# Minibinder interface with D-aminoacyl-tRNA deacylase

The target was D-aminoacyl-tRNA deacylase from *Azobacteroides pseudotrichonymphae* genomovar. CFP2.

Target sequence: MRVVIQRVLKASVTINHQLKSSIGQGLLIFLGIEENDKQEDIDFLVKKIVNLRIFNDNKGAMNRSLLDIEGELLCVSQFTLFASTKKGNRPSYIRASKSEKAIPLYEKFCATISSAMSKIIQTGTFKTNMKIKLINDGPVTICIDSKNRE

Starting minibinder: GADDRRAKQAARFRLADEDGDPAAFVRLRVTLKDGKISKSAEVKNESPGASVKVSASAKVEDGAVTATFNIAYYENGELEFSQTIEQTRPLR

Predicted structure:
């Protein structure tokens, strides 16, 4: 299971010209679900995401986590490919799950991270034509692969 | 500023068909350097009948760069997937 994490001042999803979801300061997450993903992959990513110290403290140093700033989260499921950090010497192929297998895992990921944050998170809609808007904070972009723990 | 050579924004898509086989690879990039905007697109169709329509653009307004990435994926002439990503990065 792979995530691309973007630190944002704002993010939103619009579907059919209507605002579906929006957040302020926090994280926009692009979630890539792979054929053999399980709850263990979700648990690893969720723990990593909510505890990453990528938000600035009062001195401008990145010493605060999403939990520390009580930030918001927008999660979208997407086939967005970035070069793999562990296998950056060669192209990485993301093997996408079919919709019927991916939707339950996407929902489990969202429920798990919402519980870890003690917050309702915002989501897109699976397999829709989304317009995604964001204002980067930084920028700060982090890529994590649950099957290549780096 | 000194960091404007690092003001690049990218969108990458690896699209699979319903069987999970590779259908297309797309890489869109926008770079701001010394006030100049450069754009590039890399598209590789990996299956018969696959076609991709892409665009990338950027503008600088109010001390920020906004990049817009569009992708539309067609299989046998029918639209299967489309997405727009609009990403704004404040300049320092």
């Amino acid at each position: 299971m792979r995530v691309v994490i973007q630190r944002v001042l704002k993010a939103s999803v619009t579907i059919n010209h209507q605002l579906k979801s929006s957040i302020g300061q926090g994280l926009l997450i692009f979630l890539g679900i792979e054929e053999n993903d399980k709850q263990e992959d979700i648990d690893f990513l969720v723990k990593k995401i909510v505890n990453l110290r990528i938000f600035n403290d009062n001195k401008g140093a990145m010493n605060r986590s999403l939990l520390d700033i009580e930030g918001e989260l927008l999660c979208v499921s997407q086939f967005t490919l970035f070069a793999s950090t562990k296998k950056g010497n060669r192209p990485s192929y993301i093997r996408a799950s079919k919709s019927e297998k991916a939707i339950p895992l996407y929902e489990k990921f969202c429920a798990t991270i919402s519980s870890a944050m003690s917050k309702i998170i915002q989501t897109g809609t699976f397999k829709t034509n989304m317009k995604i808007k964001l204002i980067n904070d930084g920028p700060v972009t982090i890529c994590i692969d649950s099957k290549n723990r780096e | 500023g000194a960091d404007d050579r690092r003001a690049k924004q990218a969108a990458r898509f690896r699209l699979a068909d319903e069987d999970g086989d590779p259908a297309a690879f797309v890489r869109l990039r926008v770079t701001l350097k010394d006030g100049k905007i450069s754009k590039s697109a890399e598209v590789k169709n990996e299956s018969p009948g696959a076609s991709v329509k892409v665009s990338a653009s950027a503008k600088v307004e109010d001390g920020a760069v906004t990049a817009t990435f569009n992708i539309a994926y067609y299989e046998n002439g029918e639209l299967e997937f489309s997405q727009t990503i609009e990403q704004t990065r404040p300049l320092r």

All structures and binding outcomes described here were predicted by computation rather than measured.

## The binder's first strand

The first candidate carried R14→Q, and its predicted effect was neutral. In the binder's first strand, R14 had only grazed target F79 and L81. Glutamine formed a hydrogen bond with target R2 instead, but this brought no clear advantage, and the starting design remained the running best.

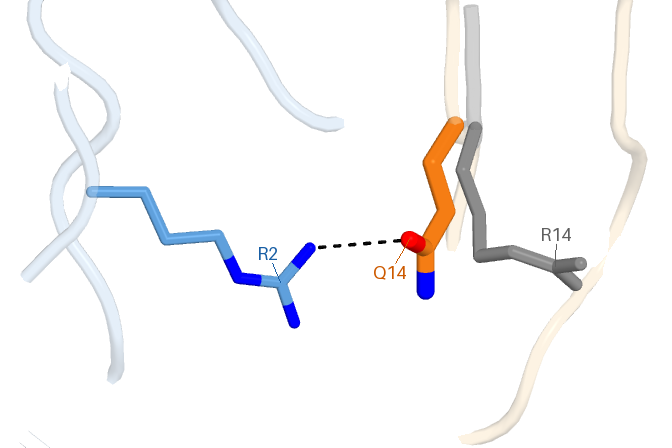
R14→Q near target R2, with the old binder overlaid on the new pose and, as in all close-ups, the old side chain gray, the new one orange and target residues blue. Throughout, dashed lines are the polar contacts of just the one model drawn; a bond that most other predictions lack is treated as absent in the text.

A10→G, in the same strand, also had a negligible predicted effect. The alanine had no consistent contact with the target. With glycine the binder settled differently and brushed target L81, F82 and A83, apparently too lightly to matter.

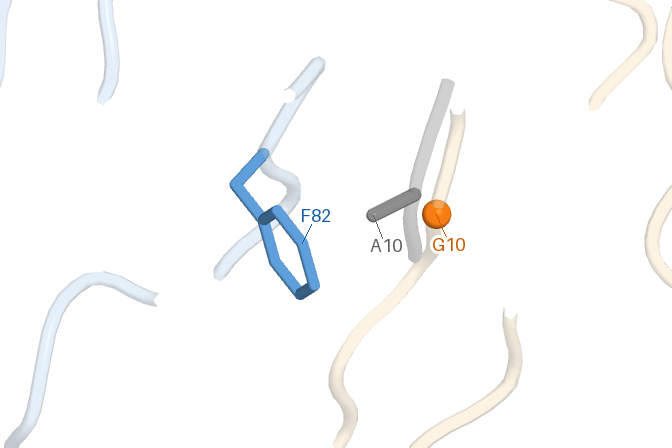
A10→G beside target F82.

For F13→L, the prediction was essentially unchanged. The phenylalanine had lightly touched target F79 and T80, whereas the smaller leucine made no lasting contact in a shifted pose. The ring probably contributed little at this stage, and the running best kept F13.

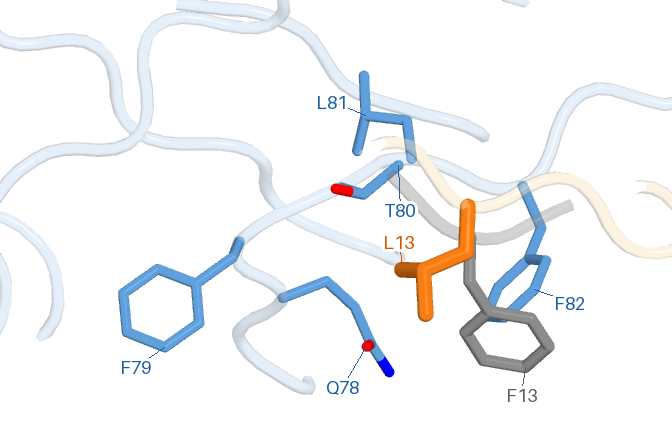
F13→L alongside target Q78 to F82.

## The binder's sixth strand

E86→R had a strongly negative predicted effect. Binder E86 sat in the middle of the sixth strand, hydrogen bonding backbone to backbone with target I132 and L134 while resting against K133. The arginine variant could not be placed reliably on the target. A positive charge beside that lysine may have been unfavorable.

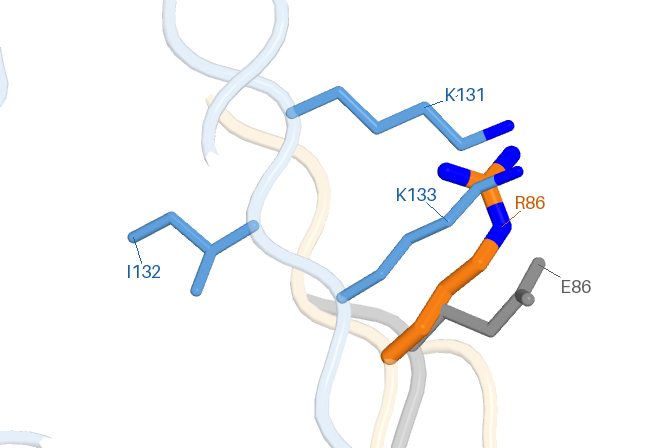
E86→R superimposed on the earlier pose, with target K131, I132 and K133.

With E86→I, the predicted effect was again heavily negative. No trustworthy binding arrangement replaced the glutamate's contacts. Isoleucine is uncharged and generally suits strands, so charge repulsion could not explain both results. The loss of the acidic group near target K133 was a more plausible common cause.

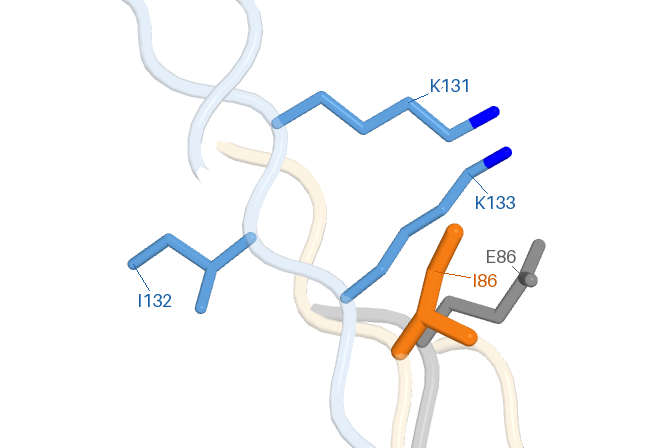
E86→I superimposed on the earlier pose, with target K131, I132 and K133.

The next candidate, I85→V, was neutral in its predicted effect. Binder I85 had made glancing contact with target I132 and L134. Valine kept those contacts and also grazed F30 as the binder moved. Either branched hydrophobic side chain seemed to suit this nonpolar patch, and I85 stayed.

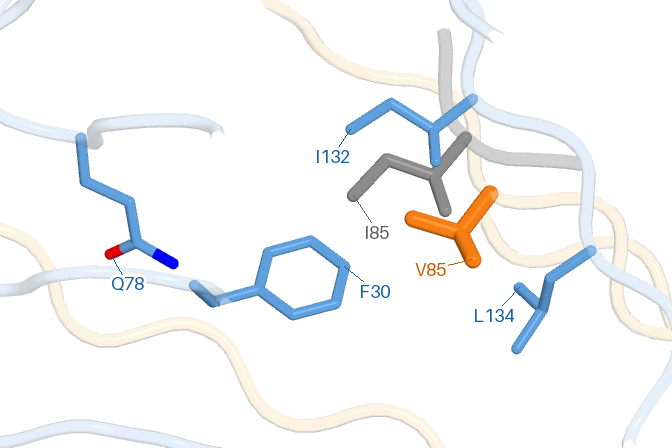
I85→V among target F30, Q78, I132 and L134.

The predicted effect of E86→Y was sharply negative. As with arginine and isoleucine, the model found no dependable pose. All three can in principle make the same backbone hydrogen bonds as glutamate, which suggested that the side chain itself mattered. Charge complementarity with target K133 fitted these results, although E86 showed no salt bridge to it.

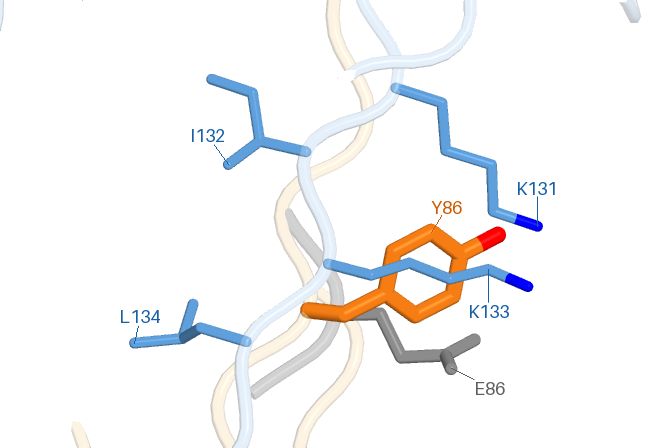
E86→Y superimposed on the earlier pose, with target K131 to L134.

R89→F produced a large negative predicted effect. Near the end of the sixth strand, binder R89 had leaned against target P139. Aromatic rings often stack well on proline, yet this candidate's placement was too uncertain to reveal any contacts.

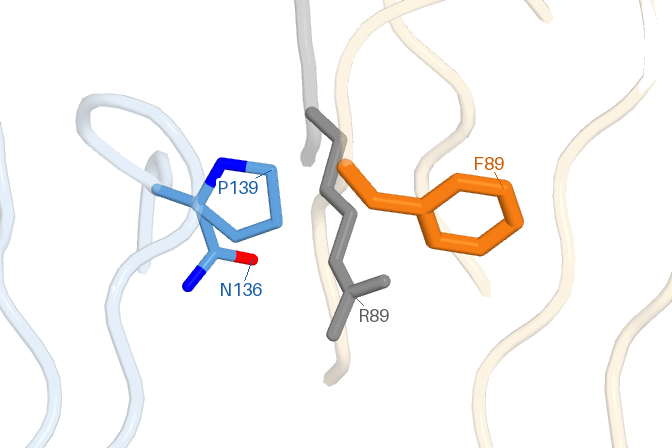
R89→F superimposed on the earlier pose, with target N136 and P139.

For R89→L, the predicted effect was also strongly negative. Leucine offered a nonpolar surface for target P139, but no credible complex emerged. Together with the phenylalanine result, this suggested that the site needed a polar side chain.

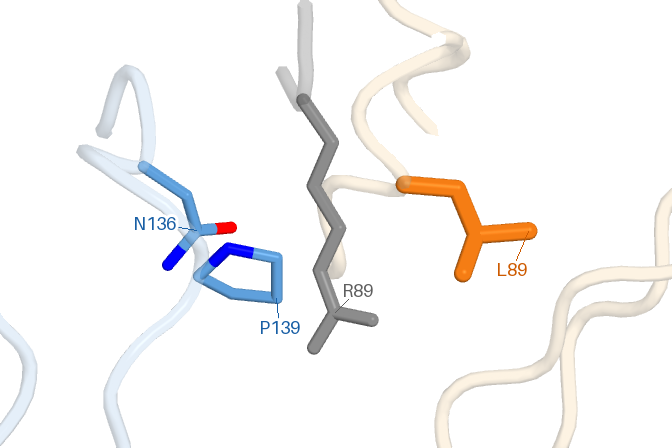
R89→L superimposed on the earlier pose, with target N136 and P139.

R89→Q had a positive predicted effect and became the running best. The binder adjusted its position, and glutamine kept the contact with target P139 while adding hydrogen bonds to N136 and the backbone of G138. Its amide, which can both donate and accept hydrogen bonds, appeared to reach polar partners that arginine had left unused and that neither hydrophobic side chain could satisfy.

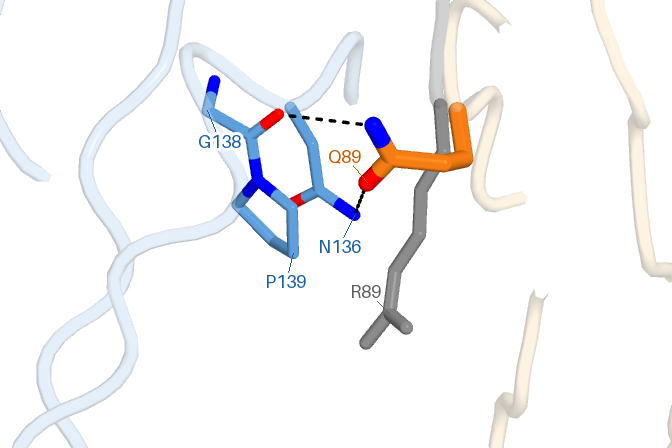
R89→Q with target N136, G138 and P139.

Added to that design, Q83→I was positive in its predicted effect, and the running best now held both mutations. The old and new side chains each lay against target I132, but isoleucine was presumably the better match for that hydrophobic neighbor. Binder S82 also gained a backbone hydrogen bond with the main chain of target M130, so the strand-favoring isoleucine may have helped extend the pairing between the two proteins.

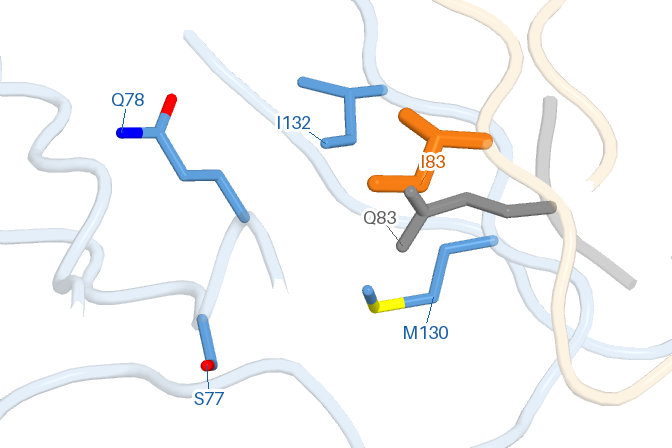
Q83→I among target S77, Q78, M130 and I132.

## The loop around position 21 and both contact strands

D21→N made no appreciable difference to the predicted binding. In the loop after the binder's first strand, D21 had just skimmed target K86. The binder repositioned and asparagine hydrogen bonded to target R95, but the exchange was roughly even, so the running best retained D21.

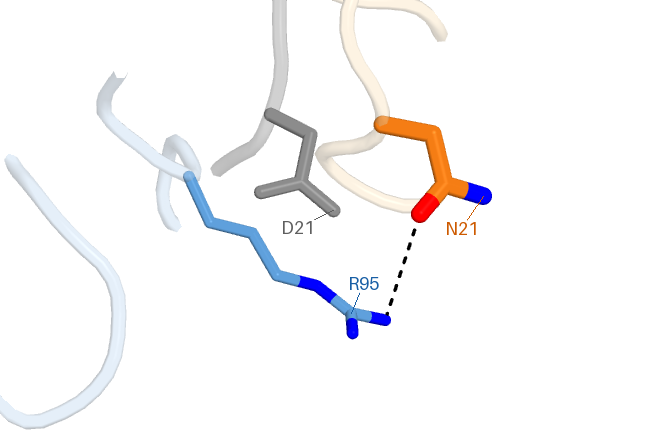
D21→N near target R95, with the old binder overlaid on the new pose.

Back in the sixth strand, Q89→F had a negative predicted effect. The ring lay against target N136 and P139 in an altered pose, but the glutamine's hydrogen bonds to N136 and G138 were gone. Binder T88 gained a backbone hydrogen bond to N136, while binder Q87 lost its packing there. Nonpolar contact seemed a poor substitute for the amide, and Q89 was kept.

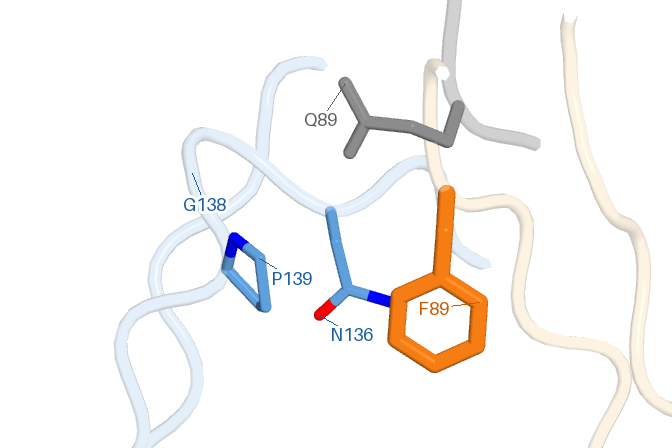
Q89→F with target N136, G138 and P139.

The predicted effect of R14→T was positive, making this candidate the running best. R14 had been only marginally in contact with target F79. With threonine the binder shifted, and position 14 paired backbone to backbone with target F82. In the nearby binder loop, the D19 backbone gained a hydrogen bond to target R95, and P22 settled against target Y93. Since glutamine had earlier been neutral here, removing the charge was probably not enough. Threonine's short, branched side chain may have favored the extended shape needed for strand pairing.

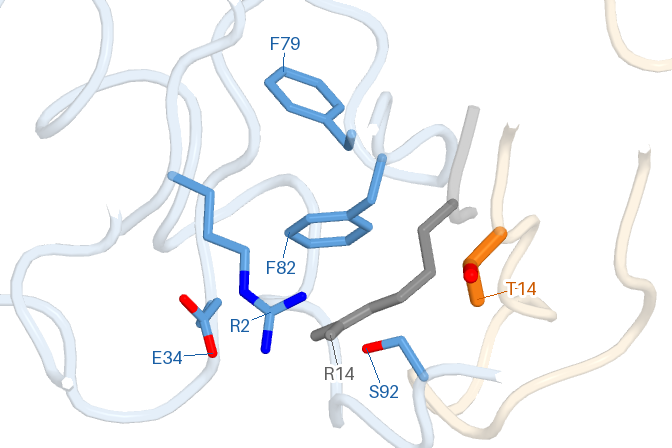
R14→T with target R2, E34, F79, F82 and S92.

At the adjacent position, L15→N gave a negative predicted effect and was not retained. Leucine had rested on target L81, whereas asparagine met Q78, as did binder F13 in the changed pose. The binder loop lost the D19 backbone hydrogen bond and the D21 salt bridge to target R95, along with the backbone pairing of G20 with target A96. The leucine pair thus appeared to hold both strand and loop in place.

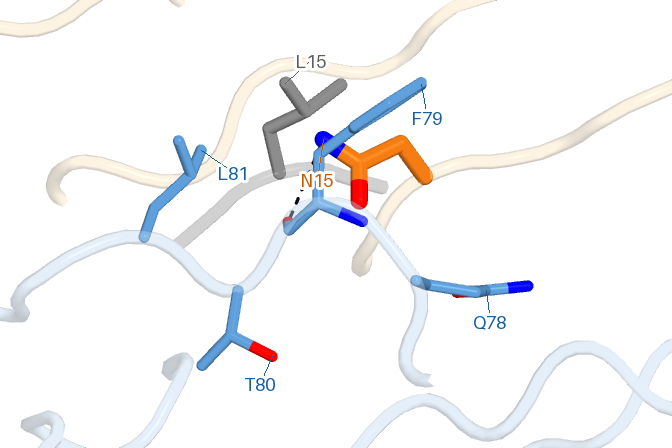
L15→N alongside target Q78 to L81, with the old binder overlaid on the new pose.

Q89→F was tested again, now in the presence of T14, and the predicted effect was strongly negative. In place of the glutamine's hydrogen bonds and P139 contact, phenylalanine merely brushed target N136. Binder P22 lost its packing with target Y93, and binder Q87 with N136. A new hydrogen bond from binder R27 to target N89 did not compensate, and the running best was unchanged.

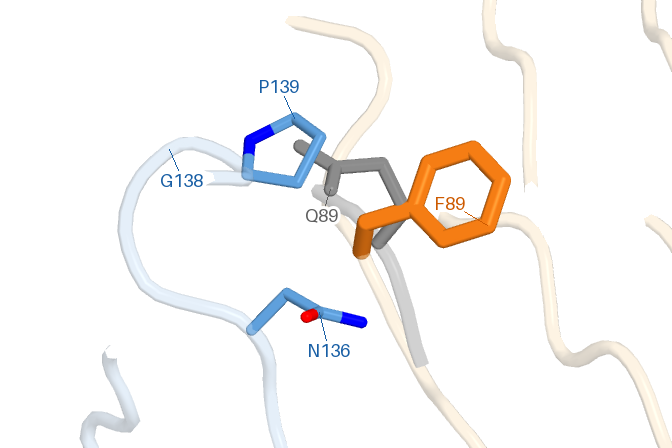
Q89→F in the T14 background, with target N136, G138 and P139.

D21→N was also repeated with T14 present, and its predicted effect was neutral. Aspartate now had a salt bridge with target R95, which asparagine reduced to a faint contact. Meanwhile binder T14 came against target I94, and binder F81 against target K127. Either these gains offset the loss or the salt bridge contributed little. D21 stayed.

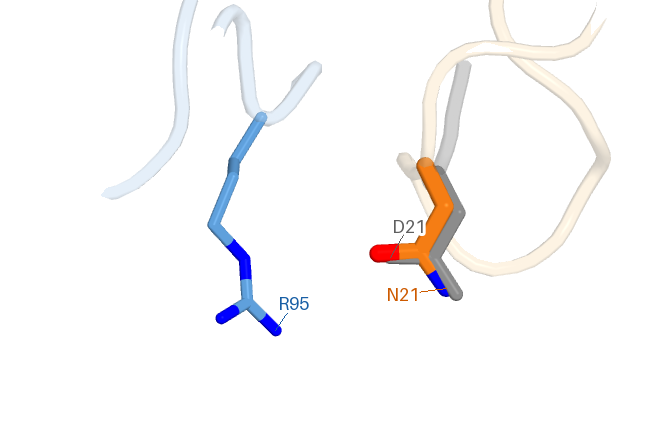
D21→N in the T14 background, beside target R95.

## The whole interface

The best design overall combined R14→T, Q83→I and R89→Q. Its predicted binding was far better than that of the starting design, and its interface was modelled with confidence.

Final minibinder: GADDRRAKQAARFTLADEDGDPAAFVRLRVTLKDGKISKSAEVKNESPGASVKVSASAKVEDGAVTATFNIAYYENGELEFSITIEQTQPLR

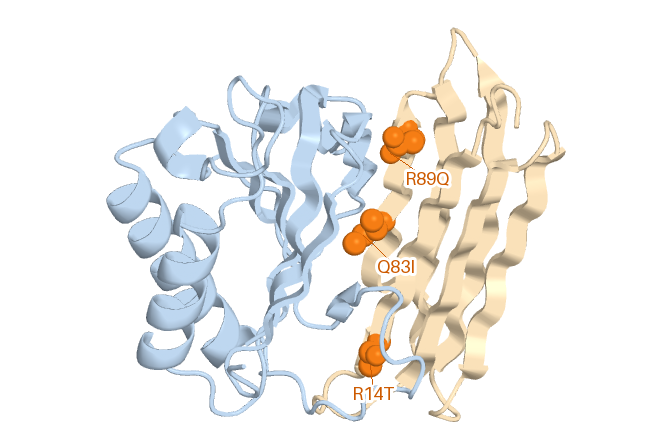
The final complex, with the target pale blue, the binder pale orange and the side chains that differ from the start shown as orange spheres.

## What the target wants from a binder

The predictions favored a binder that paired with two stretches of target backbone. Binder S82, T84, E86 and T88 ran along target M130 to N136, while binder R12, T14 and A16 paired with target S84, F82 and T80.

Along the sixth strand, the preferred side chains were hydrophobic at 83, near target L81 and M130, and at 85, near target F30, where valine did about as well as isoleucine. Position 86 favored glutamate beside target K133. Position 89 favored glutamine, which hydrogen bonded to target N136 and G138.

Along the first strand, the predictions favored a short, branched threonine at 14 and a hydrophobic leucine at 15 against target L81. The following loop reached target Y93, R95 and A96, and accepted either aspartate or asparagine at 21. Positions 10 and 13 tolerated smaller residues, but were tested only in the starting design, before binder F13 came to lie against target L81 to A83.

The substitutions to avoid, by these predictions, were arginine, isoleucine or tyrosine at 86, phenylalanine or leucine at 89, and asparagine at 15.